A binder for this site on YbgC, an acyl-CoA thioester hydrolase from Pseudonocardiaceae, has a mixed surface to cover. Leucine, valine and alanine side chains, which favor burial, share a helix with charged groups that need water or a partner, and loops from both ends of the chain lie alongside.

The target sequence is: MEPVRMPLRVRYHECDPQGVVFNANYLAYFDMASFEFLAAVLGKSTGLNDHGVDFVVAESNVRYLRALRFEDELVVSVRIAHLGNTSLVLEFEIQRGDETVATGTNRYVFVDEKTLTKKAPPDEIRVKLLEYQALAATPDPA

The starting design, a 78-residue minibinder, is: SRREYLQEQIREAVKEGEELVKESLKNGDSEEEVKKKFKELFEKFEKELEENGAASPEMLEWIKEIFEVLFRMWKNSR

Modelled complex:
Amino acid sequence: MEPVRMPLRVRYHECDPQGVVFNANYLAYFDMASFEFLAAVLGKSTGLNDHGVDFVVAESNVRYLRALRFEDELVVSVRIAHLGNTSLVLEFEIQRGDETVATGTNRYVFVDEKTLTKKAPPDEIRVKLLEYQALAATPDPA
Amino acid sequence: SRREYLQEQIREAVKEGEELVKESLKNGDSEEEVKKKFKELFEKFEKELEENGAASPEMLEWIKEIFEVLFRMWKNSR
Repeated sequence: MEPVRMPLRVRYHECDPQGVVFNANYLAYFDMASFEFLAAVLGKSTGLNDHGVDFVVAESNVRYLRALRFEDELVVSVRIAHLGNTSLVLEFEIQRGDETVATGTNRYVFVDEKTLTKKAPPDEIRVKLLEYQALAATPDPA
Repeated sequence: SRREYLQEQIREAVKEGEELVKESLKNGDSEEEVKKKFKELFEKFEKELEENGAASPEMLEWIKEIFEVLFRMWKNSR
């Protein structure tokens, strides 16, 4: 129950002619990692949908620290930066080996799956999100 | 380790709180009875953490918040 980590190898079609990952594809990596997060926390990536809920991205931020290149071996890690009544902020870190090569956030709004209007997640989901957040926040030994 | 101890206390709080909800629904407990049971459960964890030098305000607030959500879950399911 530590930060969710998604291993990823950069694919040919994600790159520009210079062999460098297009900036927009960082958001795709965050999206893929968010499904790994849902699977880990809820037991399956569609766990929100089982409750008639979904989340939609309202805002994304990316900080590009180092270029990513074809065949780079990466790990995308995910943590909860903020859990509100109808909002969730996930924070992402992309590492190549021990080096952080990008960081970013997605701010989500929880919505009714059918109407896309704001809808708080049910308490069963909220407890699991709180547990994940609390487990990640425990301090290292002094 | 201390981190592992704290993480286990959080997991146990969730587990015991969920069992409290299940048993209270099964028993048809009143709201007052459920409030008392959660108060007693919180005091159990507070005492355990204090006895191990681990009762930080942050830890107690996490457990309190978890129990508040679980109480709401019971209330909405009765």

All structures and effects on binding described here are computed predictions, with no laboratory measurement behind them.

At the start, binder helix 1 runs along target Glu131, Ala134 and Leu135 and the tail from Thr138 to Pro141. Binder helix 3 follows the target helix from Asp123 to Ala137. Each step makes substitutions in the baseline, meaning the best binder so far.

Upon substitution of Leu6Ala, Met59Leu and Val69Ala, the complex is predicted to form less readily. In helix 1, binder Leu6 rests against target Thr138 and Pro139, whereas alanine only grazes Thr138. In helix 3, position 59 loses its faint contact with Thr138, and position 69 keeps target Asp123 but leaves Arg126, Val127 and Leu130. This step cannot say which loss matters, and the starting design stays.

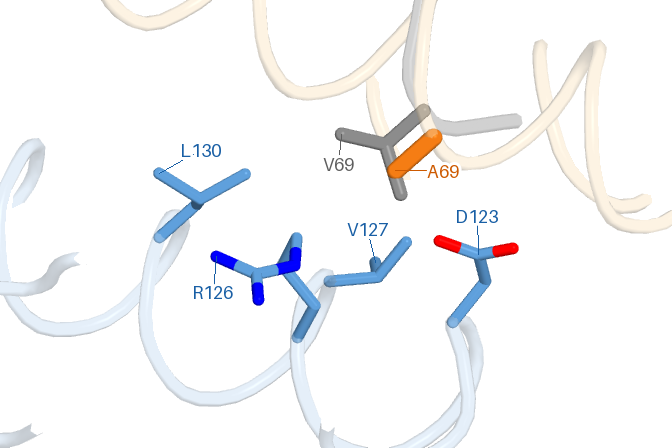
Val69Ala beside target Asp123, Arg126, Val127 and Leu130, with the old side chain gray, the new one orange and target residues blue. Dashes in these pictures mark polar contacts in a single prediction; some don't hold up in repeat predictions, and the text doesn't count them.

When Leu6Ala is modeled alone, the complex is destabilized. The shorter side chain again gives up its packing against target Thr138 and Pro139, and binder Arg2 comes away from target Pro141. In this baseline, the leucine probably helps hold the start of helix 1 against the target's tail, and it is retained.

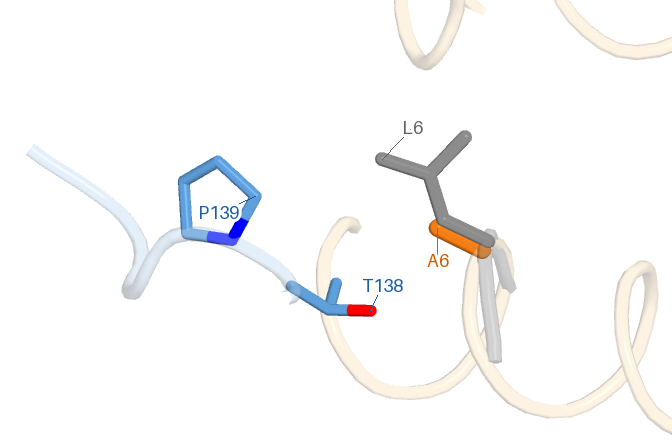
Leu6Ala with target Thr138 and Pro139.

As a result of Ile10Val, predicted affinity decreases. Although one carbon smaller, valine at this helix 1 position keeps target Ala134 and Leu135 and adds Glu131. Binder Arg3, meanwhile, trades its hydrogen bond to the target Thr138 backbone for a salt bridge with Glu2 and contact with Pro139. The local packing does not explain the decline, so the cost may lie in the surroundings. The baseline is unchanged.

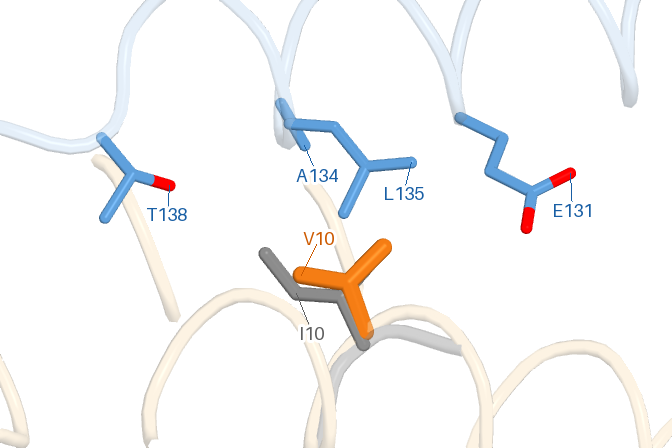
Ile10Val among target Glu131, Ala134, Leu135 and Thr138.

It would seem that Glu48Ala with Trp62Leu leaves computed affinity higher. Position 48, in binder helix 2, has no lasting contact with the target in either form. In helix 3, Leu62 keeps the tryptophan's contacts with target Gln133 and Ala134 but drops Ala137. Binder Arg11 gains a salt bridge to target Glu2 and binder Met59 settles against Thr138, while binder Arg2 leaves Pro141. A smaller hydrophobic group may let the helices seat better, though neither substitution is tested alone. Both enter the baseline.

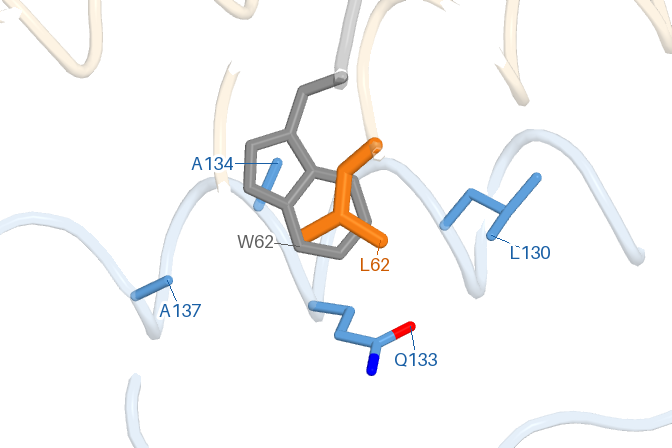
Trp62Leu facing target Leu130, Gln133, Ala134 and Ala137.

If Arg11Met, Ile66Val and Arg72Leu are made, the binder is expected to bind worse. Met11 still covers target Leu135 but cannot form a salt bridge with Glu2. In helix 3, Val66 keeps target Leu130 and loses Glu131. Leu72 removes a positive charge near target Arg126, but also the salt bridge to Asp123, and binder Met59 slips off Thr138. The lost charge pairs and packing plausibly outweigh the relieved repulsion, and the set is dropped.

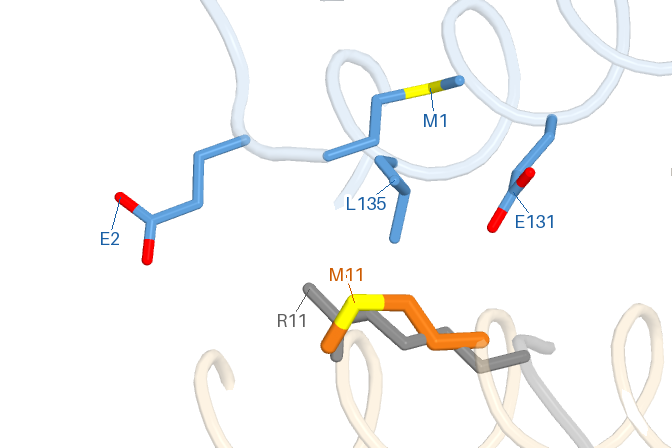
Arg11Met near target Met1, Glu2, Glu131 and Leu135.

Leu6Gln and Arg72Thr are evaluated next, and the result is a looser predicted binder than the baseline. Polar Gln6 does not maintain the leucine's contacts with target Thr138 and Pro139, and neutral Thr72 only brushes Asp123. Binder Gln7 also loses its packing against Thr138, and the salt bridge to target Glu2 passes from binder Arg11 to Arg3. Either end of the interface could be responsible, and neither change is kept.

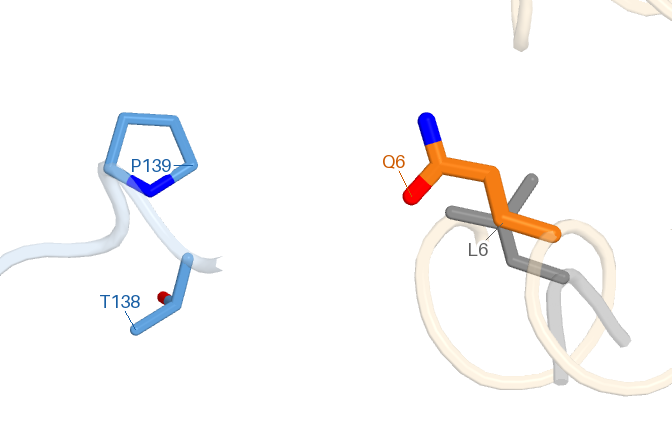
Leu6Gln with target Thr138 and Pro139.

Upon substitution of Arg11Gln and Val69Tyr, the modeled complex forms far less readily. In the baseline, Arg11 meets target Glu2 and Leu135, and Val69 sits against Asp123, Arg126 and Val127. The variant cannot be placed reliably on the target, so it offers no new contacts to read. A tyrosine ring may be too large for this spot, but glutamine also removes a charge. The pair is discarded.

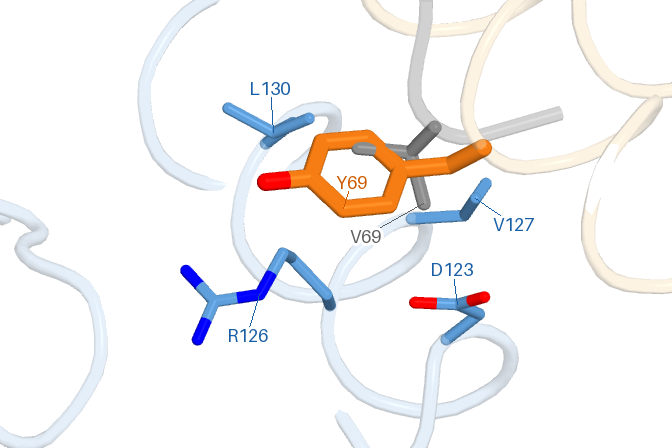
Val69Tyr with target Asp123, Arg126, Val127 and Leu130.

When Ile10Leu and Arg11Val are modeled, the complex is greatly destabilized. Both original residues lie against target Leu135, with Ile10 also reaching Ala134 and Arg11 pairing with Glu2. No trustworthy arrangement emerges for the variant. Leucine branches at a different carbon from isoleucine, and valine lacks arginine's reach and charge, so together they may spoil the fit around Leu135. The baseline stands.

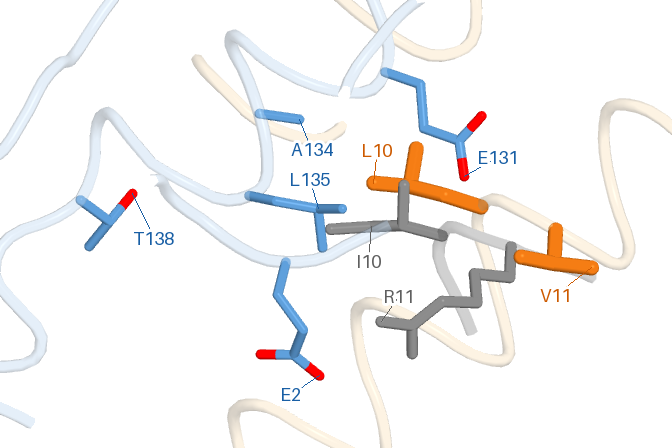
Ile10Leu and Arg11Val with target Glu2, Glu131, Ala134 and Leu135.

As a result of Ile66Met and Leu70Met, predicted affinity holds about level. These helix 3 methionines take over the same contacts, position 66 with target Leu130 and Glu131, and position 70 with Val127. Binder Gln7 gains a hydrogen bond to the target Met1 backbone as binder Arg11 loses Glu2. Flexible hydrophobic side chains appear to be adequate replacements, but with no advantage they are not adopted.

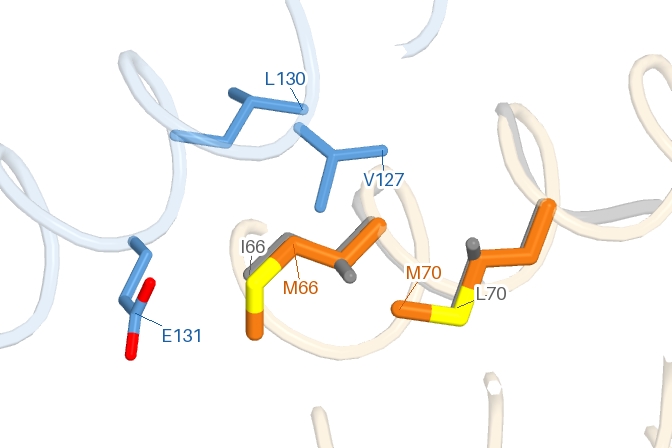
Ile66Met and Leu70Met against target Val127, Leu130 and Glu131.

It would seem that Glu18Leu leaves computed affinity much lower. Glu18, in binder helix 1, only skims target Val127, and leucine finds no stable contact. Elsewhere, binder Arg11, Met59 and Leu62 lose target Glu2, Thr138 and Gln133 respectively, while binder Arg2, Arg3 and Val69 gain Pro141, Glu2 and Leu130. These scattered shifts do not readily explain so large a drop, a reminder that a peripheral residue can matter. Glu18 stays.

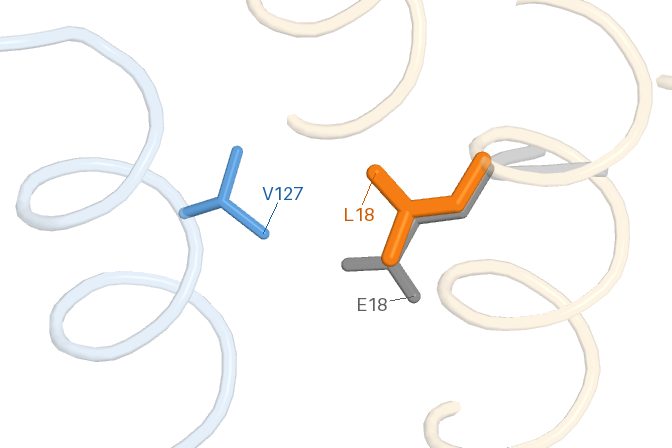
Glu18Leu near target Val127.

If Glu58Arg and Glu65His are made, the binder is expected to bind worse. Both sit in helix 3 and keep their contacts, position 58 faintly with target Ala137 and position 65 with Leu130. Binder Arg3 replaces Arg11 at target Glu2, and binder Gln7 bonds to the Met1 backbone. The contacts offer no clear cause, although the shift toward positive charge might contribute. Both glutamates remain.

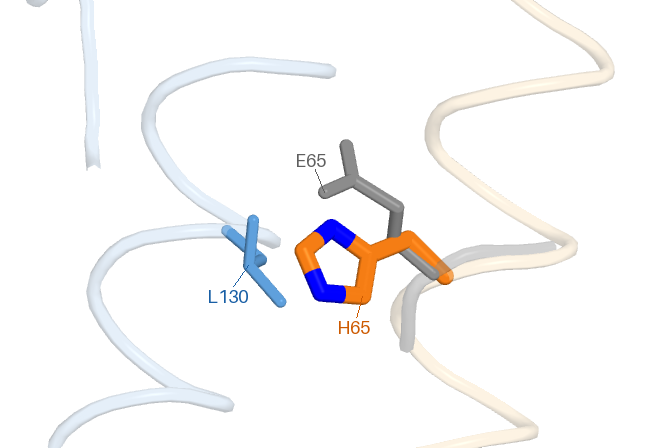
Glu65His beside target Leu130.

The substitution under evaluation is now Arg3Asp, and the predicted binding is about as tight as the baseline's. Near the start of helix 1, Arg3 bonds to the target Glu2 backbone, lies along Asp140 and Pro141, and forms a salt bridge with Asp140. Aspartate scarcely reaches Pro139 and Asp140, and binder Gln7 and Arg11 lose their packing on Thr138 and bridge to Glu2, respectively. Such loop contacts may be worth little because they compete with water. The baseline keeps Arg3.

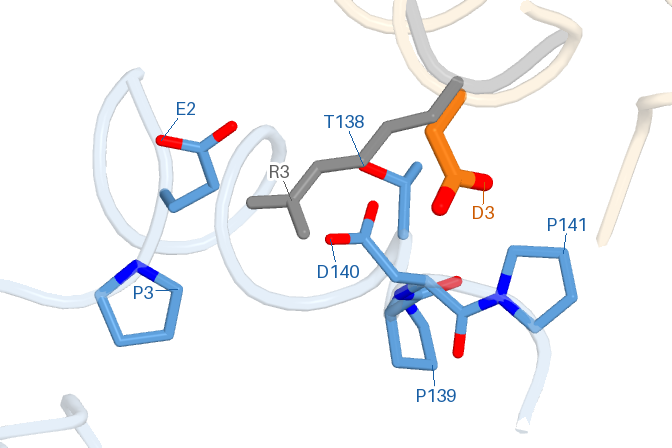
Arg3Asp with target Glu2, Pro139, Asp140 and Pro141.

Upon substitution of Val69Ala alone, the complex is predicted to form more readily. Valine touches target Asp123, Arg126 and Val127, whereas alanine touches only Asp123. Binder Met59 moves from target Thr138 to Ala134, and binder Arg11 loses Glu2. Alanine favors a helix more than valine does and may let helix 3 seat more comfortably, which would also fit the tyrosine result. Ala69 joins the baseline, even though it was part of the losing combination in the first step.

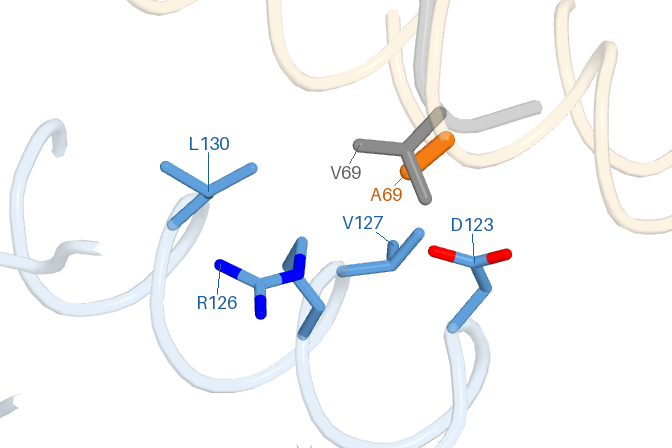
Val69Ala with target Asp123, Arg126, Val127 and Leu130.

When Arg11Gln and Glu65Pro are modeled, the complex is destabilized. Position 11 still meets target Leu135, and position 65 still meets Leu130. Binder Arg3 gains packing and a backbone hydrogen bond at target Thr138, while binder Met59 leaves Ala134. Proline lacks the backbone hydrogen that a helix needs, making strain in helix 3 a reasonable suspect, though the glutamine may share the cost. Neither is carried forward.

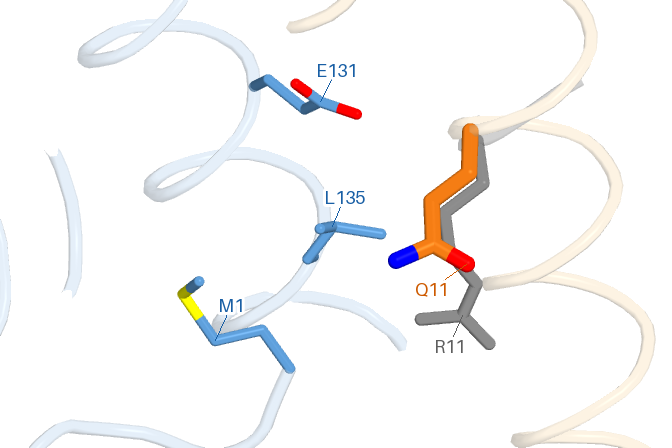
Arg11Gln near target Met1, Glu131 and Leu135.

As a result of Ile10Lys and Val14Ala, predicted affinity decreases sharply. In baseline helix 1, Ile10 covers target Ala134 and Leu135, and Val14 lies against Glu131. The variant's position on the target is too uncertain to interpret. Putting a charge on a hydrophobic patch while trimming the packing one turn away is a likely cause, and the pair is rejected.

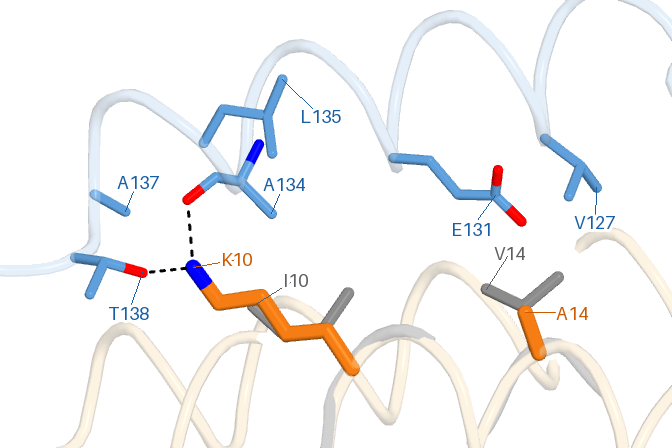
Ile10Lys and Val14Ala with target Val127, Glu131, Ala134 and Leu135.

It would seem that Leu6Ala, Gln7Ala and Ile10Val together leave computed affinity higher. In this baseline Leu6 no longer has a lasting target contact, and Ala6 now meets Pro139. Ala7 gives up the glutamine's hydrogen bond to the target Leu135 backbone and most of its packing there. Val10 adds target Glu131 to Ala134 and Leu135, and binder Arg11 bonds to the target Met1 backbone and regains Glu2.

Leu6Ala and Ile10Val each hurt the starting design, so context evidently matters. Shrinking neighboring side chains together may let helix 1 settle differently, but the contribution of Gln7Ala cannot be separated from that of the altered baseline. All three substitutions are carried forward.

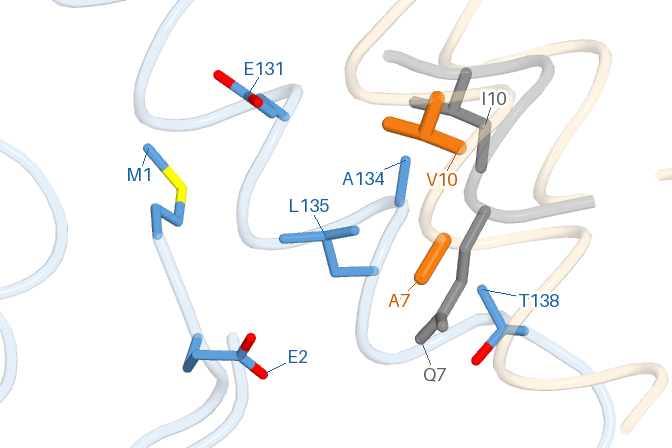
Ile10Val and Gln7Ala with target Met1, Glu2, Glu131, Ala134, Leu135 and Thr138.

If Met59Leu is made, the binder is expected to bind about equally well. Methionine makes glancing contacts with target Ala134, Ala137, Thr138 and Pro139, whereas leucine rests on Ala134 alone. Diffuse contact seems to be exchanged for focused contact of similar worth, and Met59 stays.

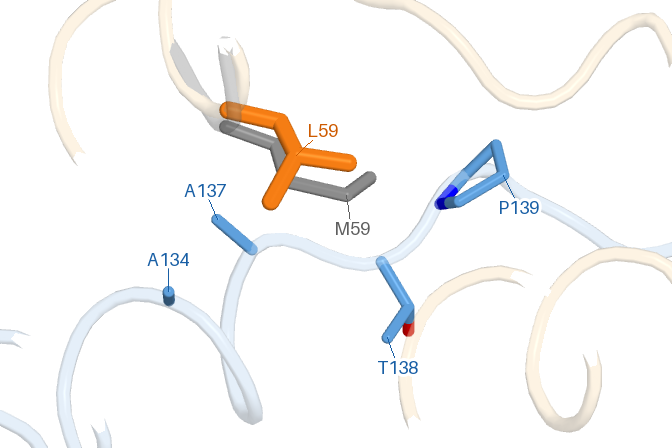
Met59Leu with target Ala134, Ala137, Thr138 and Pro139.

The best design overall carries Leu6Ala, Gln7Ala, Ile10Val, Glu48Ala, Trp62Leu and Val69Ala. It is predicted to bind far better than the starting design, and its interface is modeled with confidence.

Its sequence is: SRREYAAEQVREAVKEGEELVKESLKNGDSEEEVKKKFKELFEKFEKALEENGAASPEMLELIKEIFEALFRMWKNSR

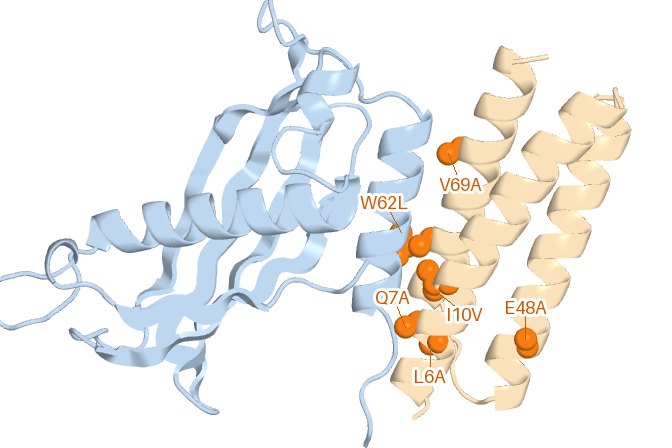
The whole final complex, with the target pale blue, the binder pale orange and side chains that differ from the start as orange spheres.

The predictions favor a binder that lays two helices along the target helix using compact, mostly hydrophobic side chains. On binder helix 1, they favor a branched residue at position 10 over target Ala134 and Leu135: isoleucine in the starting context, or valine alongside Ala6 and Ala7. Binder Val14 covers target Glu131, and Arg11 supplies the length and charge to span target Leu135, Met1 and Glu2. Binder Glu18 is best kept, despite its minimal contact.

On helix 3, the favored design has leucine at 62 against target Gln133 and Ala134, and alanine at 69 against Asp123. Hydrophobic residues at 66 and 70 cover target Leu130 and Val127, with methionine tolerated. Binder Glu58 and Glu65 flank these contacts at target Ala137 and Leu130, binder Arg72 pairs with Asp123, and binder Met73 lies over Asp123 and Glu124. Binder positions 3 and 59 show some freedom.

The predictions disfavor leucine at 18 and, on the weaker evidence of combined substitutions, lysine or leucine at 10, tyrosine at 69, proline within helix 3, and removal of the arginines at 11 and 72. At this site, they appear to reward how well the helices fit more than how much each side chain touches.